The surface that this nanobody covered on its target, a bacterial xylose isomerase-like TIM barrel domain-containing protein, was a patchwork of helices and loops. The helices offered aromatic rings and small alanines, while the neighbouring loops carried several charged and polar side chains. Every structure and effect described here came from computational prediction, and none was measured.

The target sequence was: MIMSQIPVGLQMYTVRDVCEKDFVGALKQVAEIGYQGVELAGTYNLPADELRDILADLNLQCAGSHVGYNDLEQTIGYHLALGCPRFGSSSMSPEGLPKDADSMAAAVAYMNQVGQTCAEQGIQIYFHNHAGEFAQIDGEYILDSLYQQTDPQLVLAQIDVFWVQYAGVDPAAYLRKYPNRSPLVHIKDMTPDRDFTEVGNGVLDWDDIFAATTEVNAGWYIIEQDQCHRPSIESAEISFNFFRSRGMA

The starting nanobody was: QVQLVESGGGLVQAGGSLRLSCAASGSFSPDDLLGWYRQAPGKQREVVATSILNIPPQYADSVKGRFTISRDNDKNTVDLQMNNLKPEDTADYYCRAQIVRRRGGIDSYWGQGTQVTVSS

Backbone model:
């Protein structure tokens, strides 16, 4: 069996300071680095067909998009026209992080419903975690309750390895719990004092993480750095070059 | 904005105890991290203990079993009980609040620090 290489994309939030000044210019710089795709963090008022054509001209795929679900019909329509096959959020409920069994059950029902509505139109949804989803309700991580109680065909995962490590959980072990469910994995690195850094410059165990992502058939590596301590495009390039140096990009 | 005020530092004999306290302004969400960090002379700042709501606290290996972080949500404080202190624990101790933004990212706030000196 010949296994295709997992493609590498950038979460555009990383370079939001450049995007705010010149979104199309930021996309061009990301393509020039060698990224194969992007995960959107806003569309900067571009019509969907215009953004689609820009991405196509730059040979960038839209791997995903971080969205809210307040106007789901409009969000679905935009992403269909854009050619972005999936989007996700870091909120599993309009009321915030579940606090008890009742609110957890409500979150599961909500996410299944959003997933069903999107799936009927050919859009996958995914959930992007932070550390707070590793709080426990009745002895279960909130994030485990979400993934185990929602339909795996309707609610997909975007496990963020930084936030898993931040919560004191082993990222590679956590990835292995959910095979064939991760169209995207957030790839972020951590300094010894729990701050953001470029991928390869921190303390995460990338050998084990990359083994796990291969084992679970991850769809995309999505690089992100929420805060940069140098010009953001340089951080994005350093992180990409970590993949290049390992023959992974 | 979050403001952090540390107290409780001082000089203590090896084997002794100190309790550091950090008063924090503002409300915190379940994702937010409150913690204690330290910096010894000539060394990099390192994490000592962290607390995220309803998640077991995390500790540096060098302090496990000796230090205990506790959080009082009514008083909006985070404390570090330090027992069986060693000269190696001598450092400036900093309270840190890491506020997780809804869309990701961390806004980080530091206190001014409090000095702990452990004499041998």
């Amino acid at each position: 069996m010949i296994m295709s290489q997992i493609p590498v994309g950038l979460q555009m939030y990383t370079v939001r300071d450049v995007c705010e000044k010149d979104f199309v210019g930021a996309l061009k710089q990301v393509a020039e680095i060698g990224y194969q795709g992007v995960e959107l963090a806003g569309t900067y008022n571009l019509p969907a067909d215009e953004l689609r054509d820009i991405l196509a001209d730059l040979n960038l795929q839209c791997a995903g998009s971080h969205v809210g679900y307040n106007d789901l019909e409009q969000t679905i329509g935009y992403h269909l026209a854009l050619g972005c096959p999936r989007f996700g959020s870091s909120s599993m409920s309009p009321e915030g992080l579940p606090k008890d069994a009742d609110s957890m059950a409500a979150a599961v029902a909500y996410m299944n419903q959003v997933g069903q509505t999107c799936a009927e139109q050919g859009i996958q949804i995914y959930f992007h975690n932070h550390a707070g989803e590793f709080a426990q309700i009745d002895g279960e991580y909130i994030l485990d309750s979400l993934y185990q109680q929602t339909d795996p065909q309707l609610v997909l995962a975007q496990i963020d390895v930084f936030w898993v490590q931040y919560a004191g959980v082993d990222p590679a072990a956590y990835l292995r719990k959910y095979p064939n469910r991760s169209p995207l994995v957030h790839i972020k690195d951590m300094t010894p004092d729990r701050d953001f850094t470029e991928v390869g410059n921190g303390v995460l165990d990338w050998d084990d993480i990359f083994a796990a992502t291969t084992e679970v058939n991850a769809g995309w590596y999505i690089i992100e750095q929420d805060q940069c301590h140098r010009p953001s495009i340089e951080s994005a390039e350093i992180s990409f070059n970590f993949f290049r140096s390992r023959g992974m990009a | 904005q979050v403001q952090l005020v540390e107290s409780g530092g001082g000089l203590v004999q090896a084997g002794g105890s100190l309790r550091l306290s950090c008063a924090a302004s503002g409300s915190f969400s379940p994702d937010d991290l409150l913690g204690w960090y330290r910096q010894a002379p000539g060394k990099q700042r390192e994490v000592v203990a962290t607390s995220i709501l309803n998640i077991p606290p995390q500790y540096a290996d060098s302090v496990k079993g000796r230090f205990t972080i506790s959080r009082d949500n009514d008083k909006n404080t985070v404390d570090l009980q330090m027992n069986n202190l060693k000269p190696e624990d001598t450092a400036d101790y900093y309270c840190r609040a890491q506020i997780v933004r809804r869309r990701g990212g961390i806004d980080s706030y530091w206190g001014q620090g409090t000095q702990v000196t452990v004499s041998s």

At the start, the binder's Ile106, in CDR3, lay against target residues Phe162, Trp163, Tyr166 and Phe196. The binder's Leu33 in CDR1 and Ile52 in CDR2 also met Tyr166, while its Arg96 and Gln98 hydrogen-bonded to the target backbone at Asp193 and Arg194. Each variant was built from, and compared with, the best design so far, called the template.

N54Q, in CDR2, was predicted to be tolerated, and the template stayed as it was. The binder's asparagine had only grazed target Ala135 and Gln136. The longer glutamine rested on Ala135, while binder Gln58 lost its hydrogen bond to target Arg194, with no clear net effect.

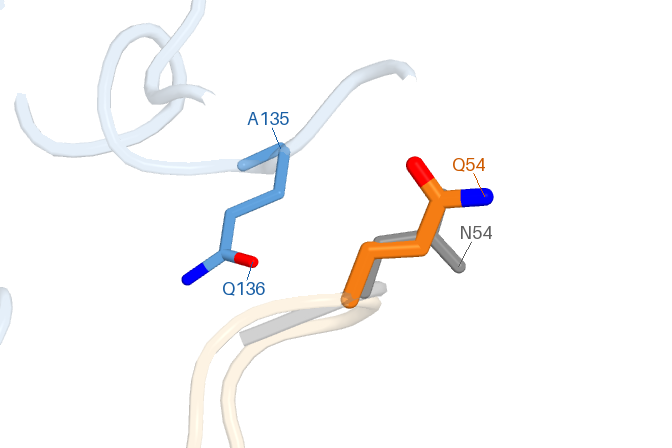
N54Q is shown near target Ala135 and Gln136, with the old side chain gray, the new one orange and target residues blue. These views use one predicted model apiece and draw its polar contacts as dashes; the text follows the consensus of the predictions, so the two can differ.

The pair T50Y+I106T was predicted to be damaging. Binder Thr50, in CDR2, had scarcely reached target Arg194, whereas Ile106 had sat among the target's aromatic rings. The variant could not be placed reliably on the target. A smaller, polar threonine may have suited those rings poorly, or the new tyrosine may have crowded the interface, but neither substitution was tested alone.

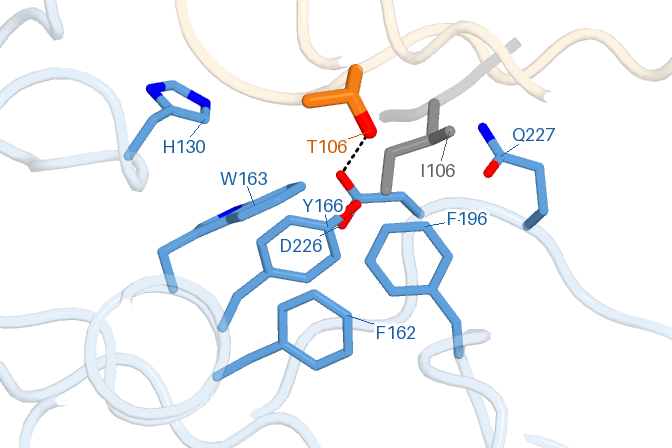
I106T is shown among target residues including Phe162, Trp163, Tyr166 and Phe196.

For Q58G, in CDR2, the prediction was damaging. The glutamine had hydrogen-bonded to target Arg194 and the backbone of target Tyr166, and with glycine no dependable binding arrangement emerged. Glycine removes the side chain and frees the backbone, and either change might have unsettled this region.

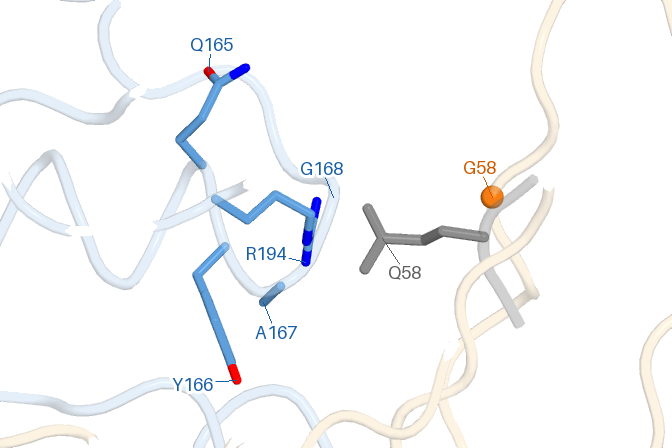
Q58G is shown beside target Tyr166, Gly168 and Arg194.

I55R, also in CDR2, was predicted to be damaging. Isoleucine had lain against target Phe134 and Ala135, a nonpolar patch probably ill suited to a long, charged arginine. The variant's placement was too uncertain to confirm this, and the starting design remained the template.

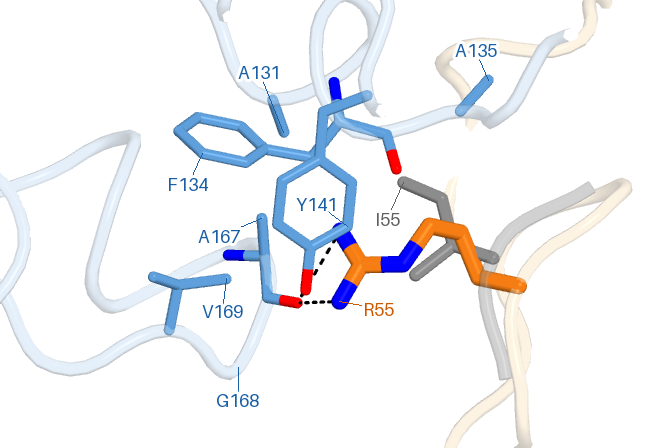
I55R is shown with target Ala131, Phe134, Ala135 and Ala167.

P57L was predicted to be advantageous and became the template. This CDR2 proline had made no consistent contact, and leucine only brushed target Tyr166, Ala167, Gly168 and Arg194. Nearby, however, binder Ile52 reached target Ala167, and binder Leu53 settled on target Phe134 and Ala135. The binder's Ile55 left Phe134, and its Asp31 and Gln58 lost hydrogen bonds. Removing proline's backbone constraint perhaps let the loop settle differently.

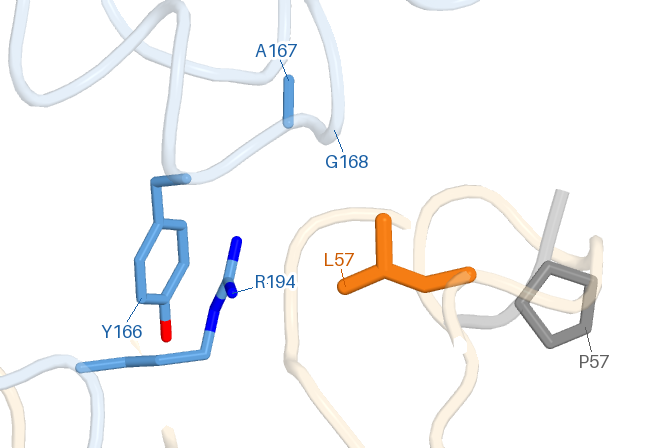
P57L is shown near target Tyr166, Ala167, Gly168 and Arg194.

In CDR3, Q98R was predicted to be severely damaging and was dropped. Glutamine had hydrogen-bonded to the backbone of target Asp193 and Arg194. The variant had no trustworthy placement, but an extra positive charge near Arg194, with no new acidic partner to offset it, was a plausible difficulty.

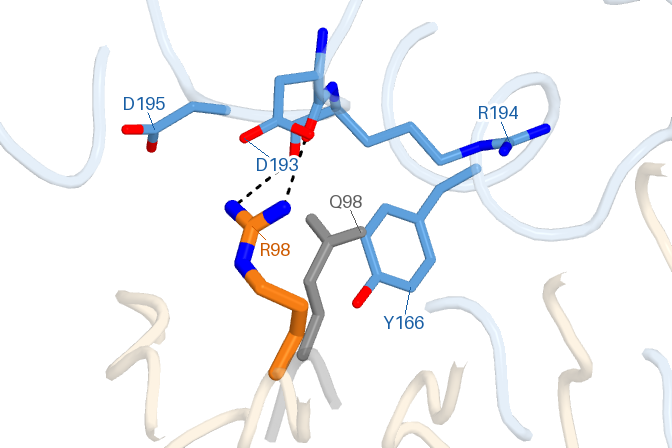
Q98R is shown with target Tyr166, Asp193, Arg194 and Asp195.

The combination L33E+I55L+Q98R was predicted to be advantageous, and all three substitutions entered the template. The binder shifted on the target. Where its Leu33 had simply rested against target Tyr166 and Arg194, Glu33 hydrogen-bonded to the tyrosine and formed a salt bridge with the arginine. Binder Leu55 covered target Ala131, Phe134, Ala135 and Ala167, replacing an isoleucine that no longer made steady contact. Binder Arg98 hydrogen-bonded to the backbone of target Arg194, close to that residue's positive charge, and formed a salt bridge with target Asp195.

The binder's framework Tyr37 also engaged target Asp193 and Arg194, while the recent gains of binder Ile52 and Leu53 disappeared. Glu33 may have made Arg98 acceptable by balancing the neighbouring positive charges, although no variant isolated that effect. A substitution that was damaging alone could thus belong to a better design.

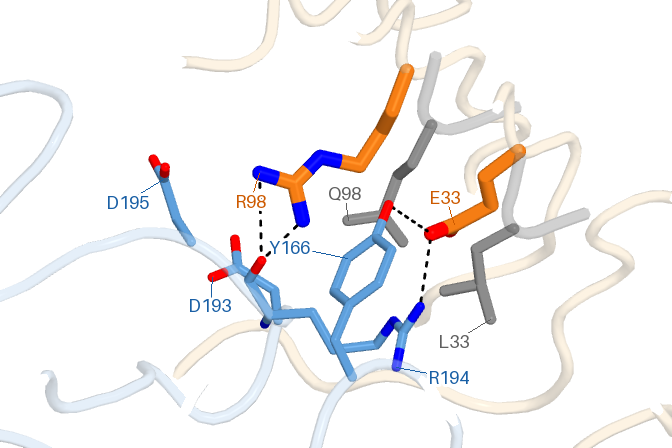
Q98R and L33E are shown with target Tyr166, Asp193, Arg194 and Asp195.

E33Y, in CDR1, was predicted to be strongly damaging, so glutamate stayed. Tyrosine still lay against target Tyr166 and Arg194, but the hydrogen bond and salt bridge were gone. Binder Tyr37 also lost its hold on Arg194, and binder Arg45 its packing against target Asp193. This suggested that position 33 contributed through charge and hydrogen bonding, which bulk could not replace.

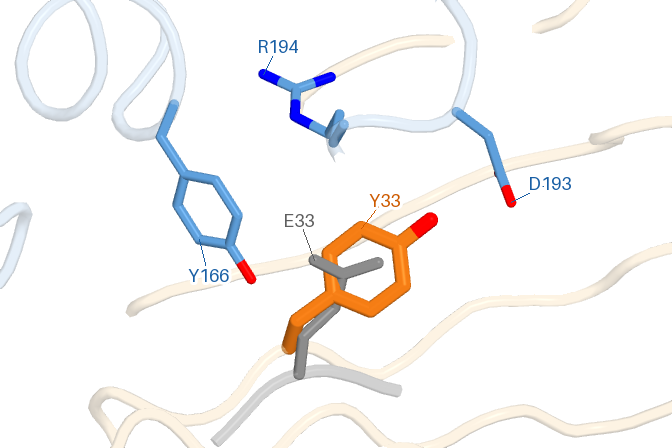
E33Y is shown beside target Tyr166, Asp193 and Arg194.

With G105D, the predicted effect was advantageous, and the substitution was carried forward. This CDR3 glycine had only skimmed target Phe196, Asp226 and Gln227. Aspartate hydrogen-bonded to target Tyr13 and formed a salt bridge with target Arg16. A short polar side chain apparently made use of surface that glycine could not, and may also have steadied the loop.

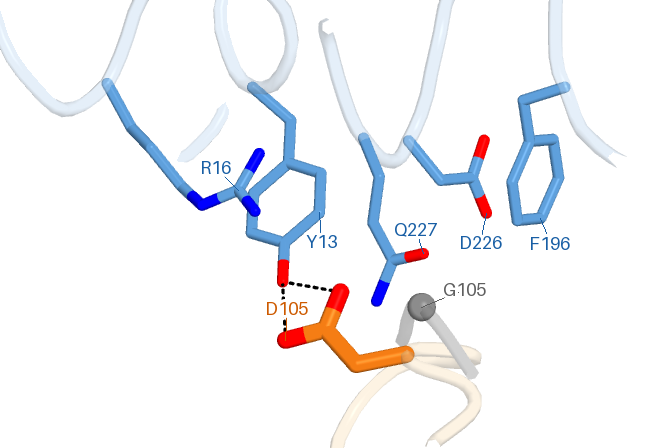
G105D is shown with target Tyr13, Arg16, Phe196, Asp226 and Gln227.

D31I+V100I was predicted to be highly advantageous and gave the next template. Binder position 31, in CDR1, had no consistent target contact before or after. In CDR3, Val100 had also lacked one, but the slightly longer isoleucine reached target Trp163 and Tyr166. Elsewhere, binder Thr50 left target Arg194, binder Gln58 lost a hydrogen bond to target Gly168, and binder Asp105 came near the like-charged target Asp226. Better coverage of the aromatic rings was the likeliest explanation, though a contribution from D31I could not be excluded.

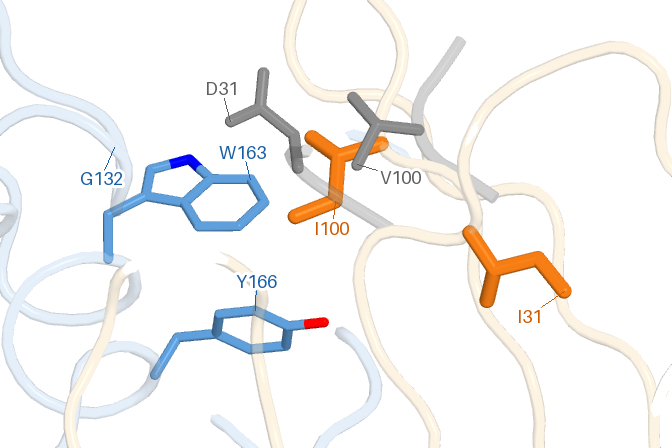
V100I and D31I are shown with target Gly132, Trp163 and Tyr166.

R103T, in CDR3, was predicted to be tolerated and was not adopted. Both side chains leaned on target Tyr13, and threonine added a hydrogen bond to it, while binder Asp105 gained contact with target Gln227. These additions brought no clear benefit, and the arginine's charge seemed dispensable.

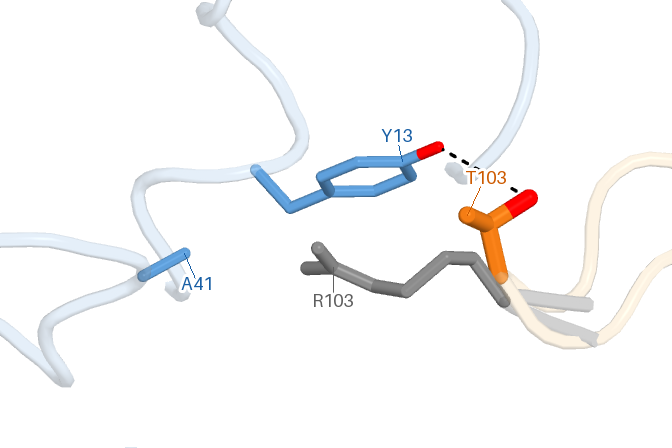
R103T is shown near target Tyr13 and Ala41.

Together, I52P+L55F+G104S were predicted to be severely damaging. Proline at binder position 52 gave up the contact with target Tyr166. Binder Phe55 touched target Ala131, Tyr166 and Ala167, but missed Phe134 and Ala135, which leucine had covered. Binder Ser104 made closer contact than glycine with target Trp163 and Asp226, hydrogen-bonding to the latter, while the binder's Tyr37 and Gln58 lost interactions with target Arg194. Disturbed CDR2 packing may have outweighed any gain in CDR3, but the substitutions were not separated.

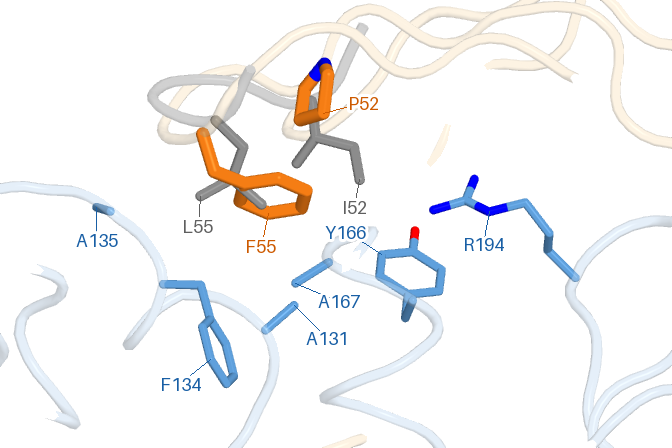
L55F and I52P are shown with target Ala131, Phe134, Ala135, Tyr166 and Ala167.

Q58L was predicted to be tolerated, leaving the template unchanged. Glutamine had hydrogen-bonded to target Arg194 and the Tyr166 backbone and rested on target Gly168, whereas leucine made only glancing contact with them. Those hydrogen bonds therefore seemed optional here. The earlier damage from glycine more likely reflected lost bulk or added flexibility, although that template was different.

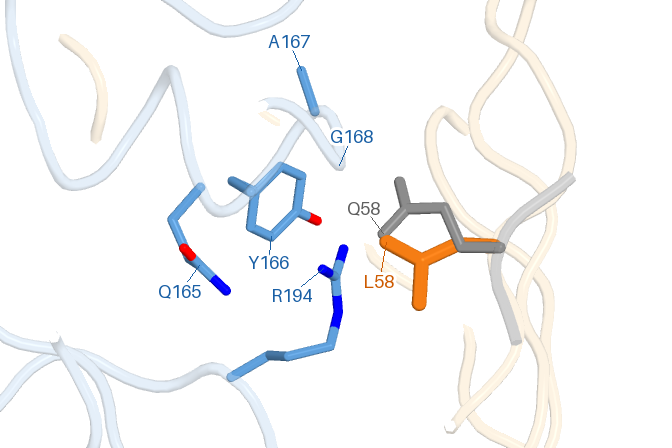
Q58L is shown beside target Tyr166, Gly168 and Arg194.

The variant Q58K+R98Q+D105G was predicted to be strongly damaging. Binder Lys58 engaged target Gly168 but lost glutamine's hydrogen bonds to target Tyr166 and Arg194. Binder Gln98 bonded to Tyr166 in place of the Arg194 backbone. Binder Gly105 gave up target Tyr13 and Arg16, making a backbone hydrogen bond to target Asp226 instead. Undoing the advantageous G105D probably contributed, though its share of the loss was unknown.

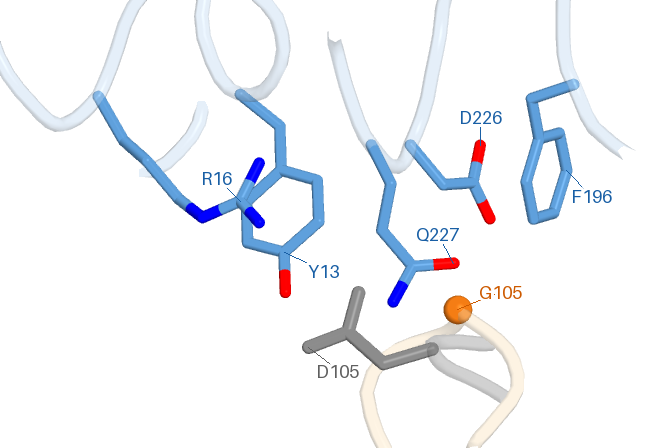
D105G is shown with target Tyr13, Arg16 and Asp226.

At the base of CDR3, R96I was predicted to be tolerated and was not kept. Isoleucine lost the arginine's hydrogen bond to the backbone of target Asp193, but binder Arg98 switched to that backbone from target Arg194, which may have compensated. Binder Ile106 also slipped off target Tyr166, while binder Asp105 met target Gln227.

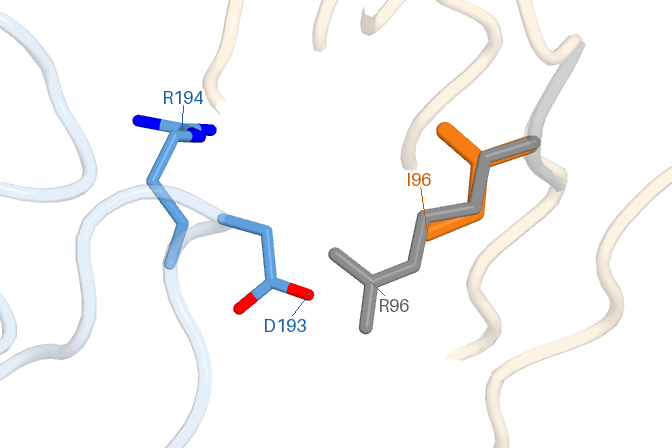
R96I is shown next to target Asp193 and Arg194.

L55W+R98W+D105Q was predicted to be highly damaging. In the template, these binder positions had engaged the target's Phe134 patch, its Arg194 backbone, and its Tyr13 and Arg16, respectively. No reliable complex emerged, so new contacts could not explain the result. The bulky tryptophans may have been hard to accommodate.

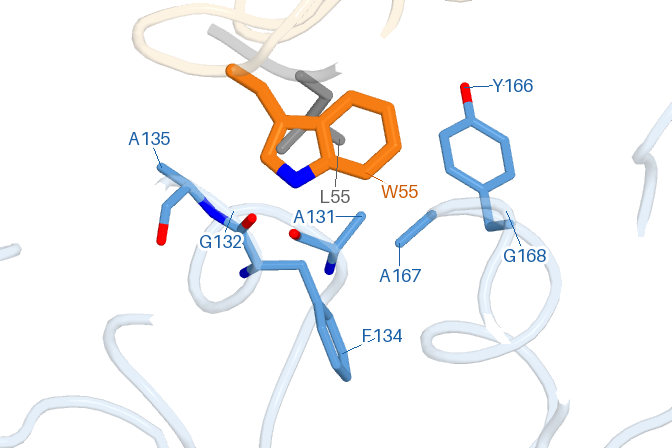
L55W is shown with target Ala131, Phe134, Ala135 and Ala167.

D105S was predicted to be tolerated, and aspartate stayed in the template. Serine rested against target Gln227, giving up the bonds to target Tyr13 and Arg16 but also removing a negative charge near target Asp226. The salt bridge was therefore apparently not essential, and the earlier gain over glycine may have come from having a small polar side chain at all.

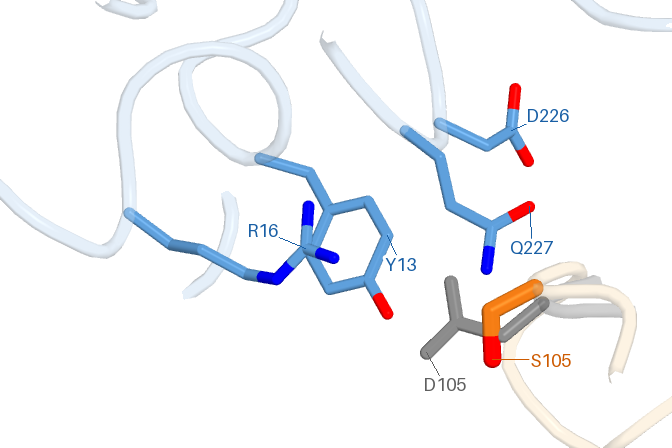
D105S is shown with target Tyr13, Arg16, Asp226 and Gln227.

The best design overall was the template established by D31I+V100I. It carried D31I+L33E+I55L+P57L+Q98R+V100I+G105D, was predicted to be far better than the starting nanobody, and had a confidently modelled interface.

Its sequence was: QVQLVESGGGLVQAGGSLRLSCAASGSFSPIDELGWYRQAPGKQREVVATSILNLPLQYADSVKGRFTISRDNDKNTVDLQMNNLKPEDTADYYCRARIIRRRGDIDSYWGQGTQVTVSS

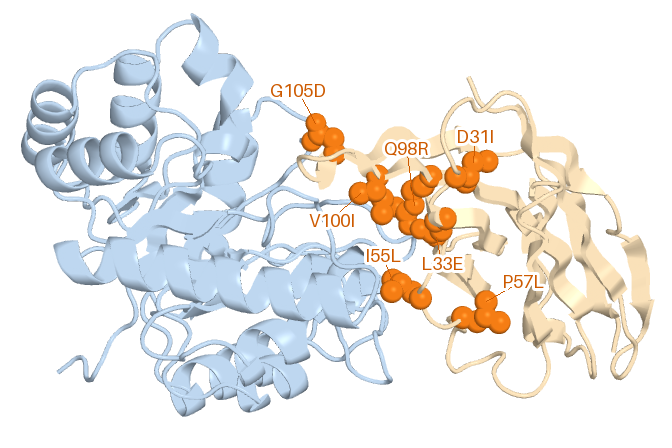
The whole final complex is shown with the target pale blue, the binder pale orange and side chains that differ from the start as orange spheres.

Against this target, the predictions favored aliphatic side chains over the nonpolar helical surfaces. Binder Ile100 and Ile106 covered target Trp163 and Tyr166, with binder Ile52 also on Tyr166, and binder Leu55 fitted the patch around target Phe134. Beside target Arg194 they favored glutamate at binder position 33, accompanied by the binder's Tyr37 and Arg98. They also preferred leucine to proline at binder position 57, and a small polar residue, aspartate or serine, at 105. Binder positions 54, 58, 96 and 103 each accepted a replacement with little effect.

The predictions argued against glycine at binder positions 58 and 105, tyrosine at 33, arginine at 55, and Arg98 introduced on its own. Aromatic residues at 55, proline at 52 and threonine at 106 also warranted caution, though they appeared only within damaging combinations.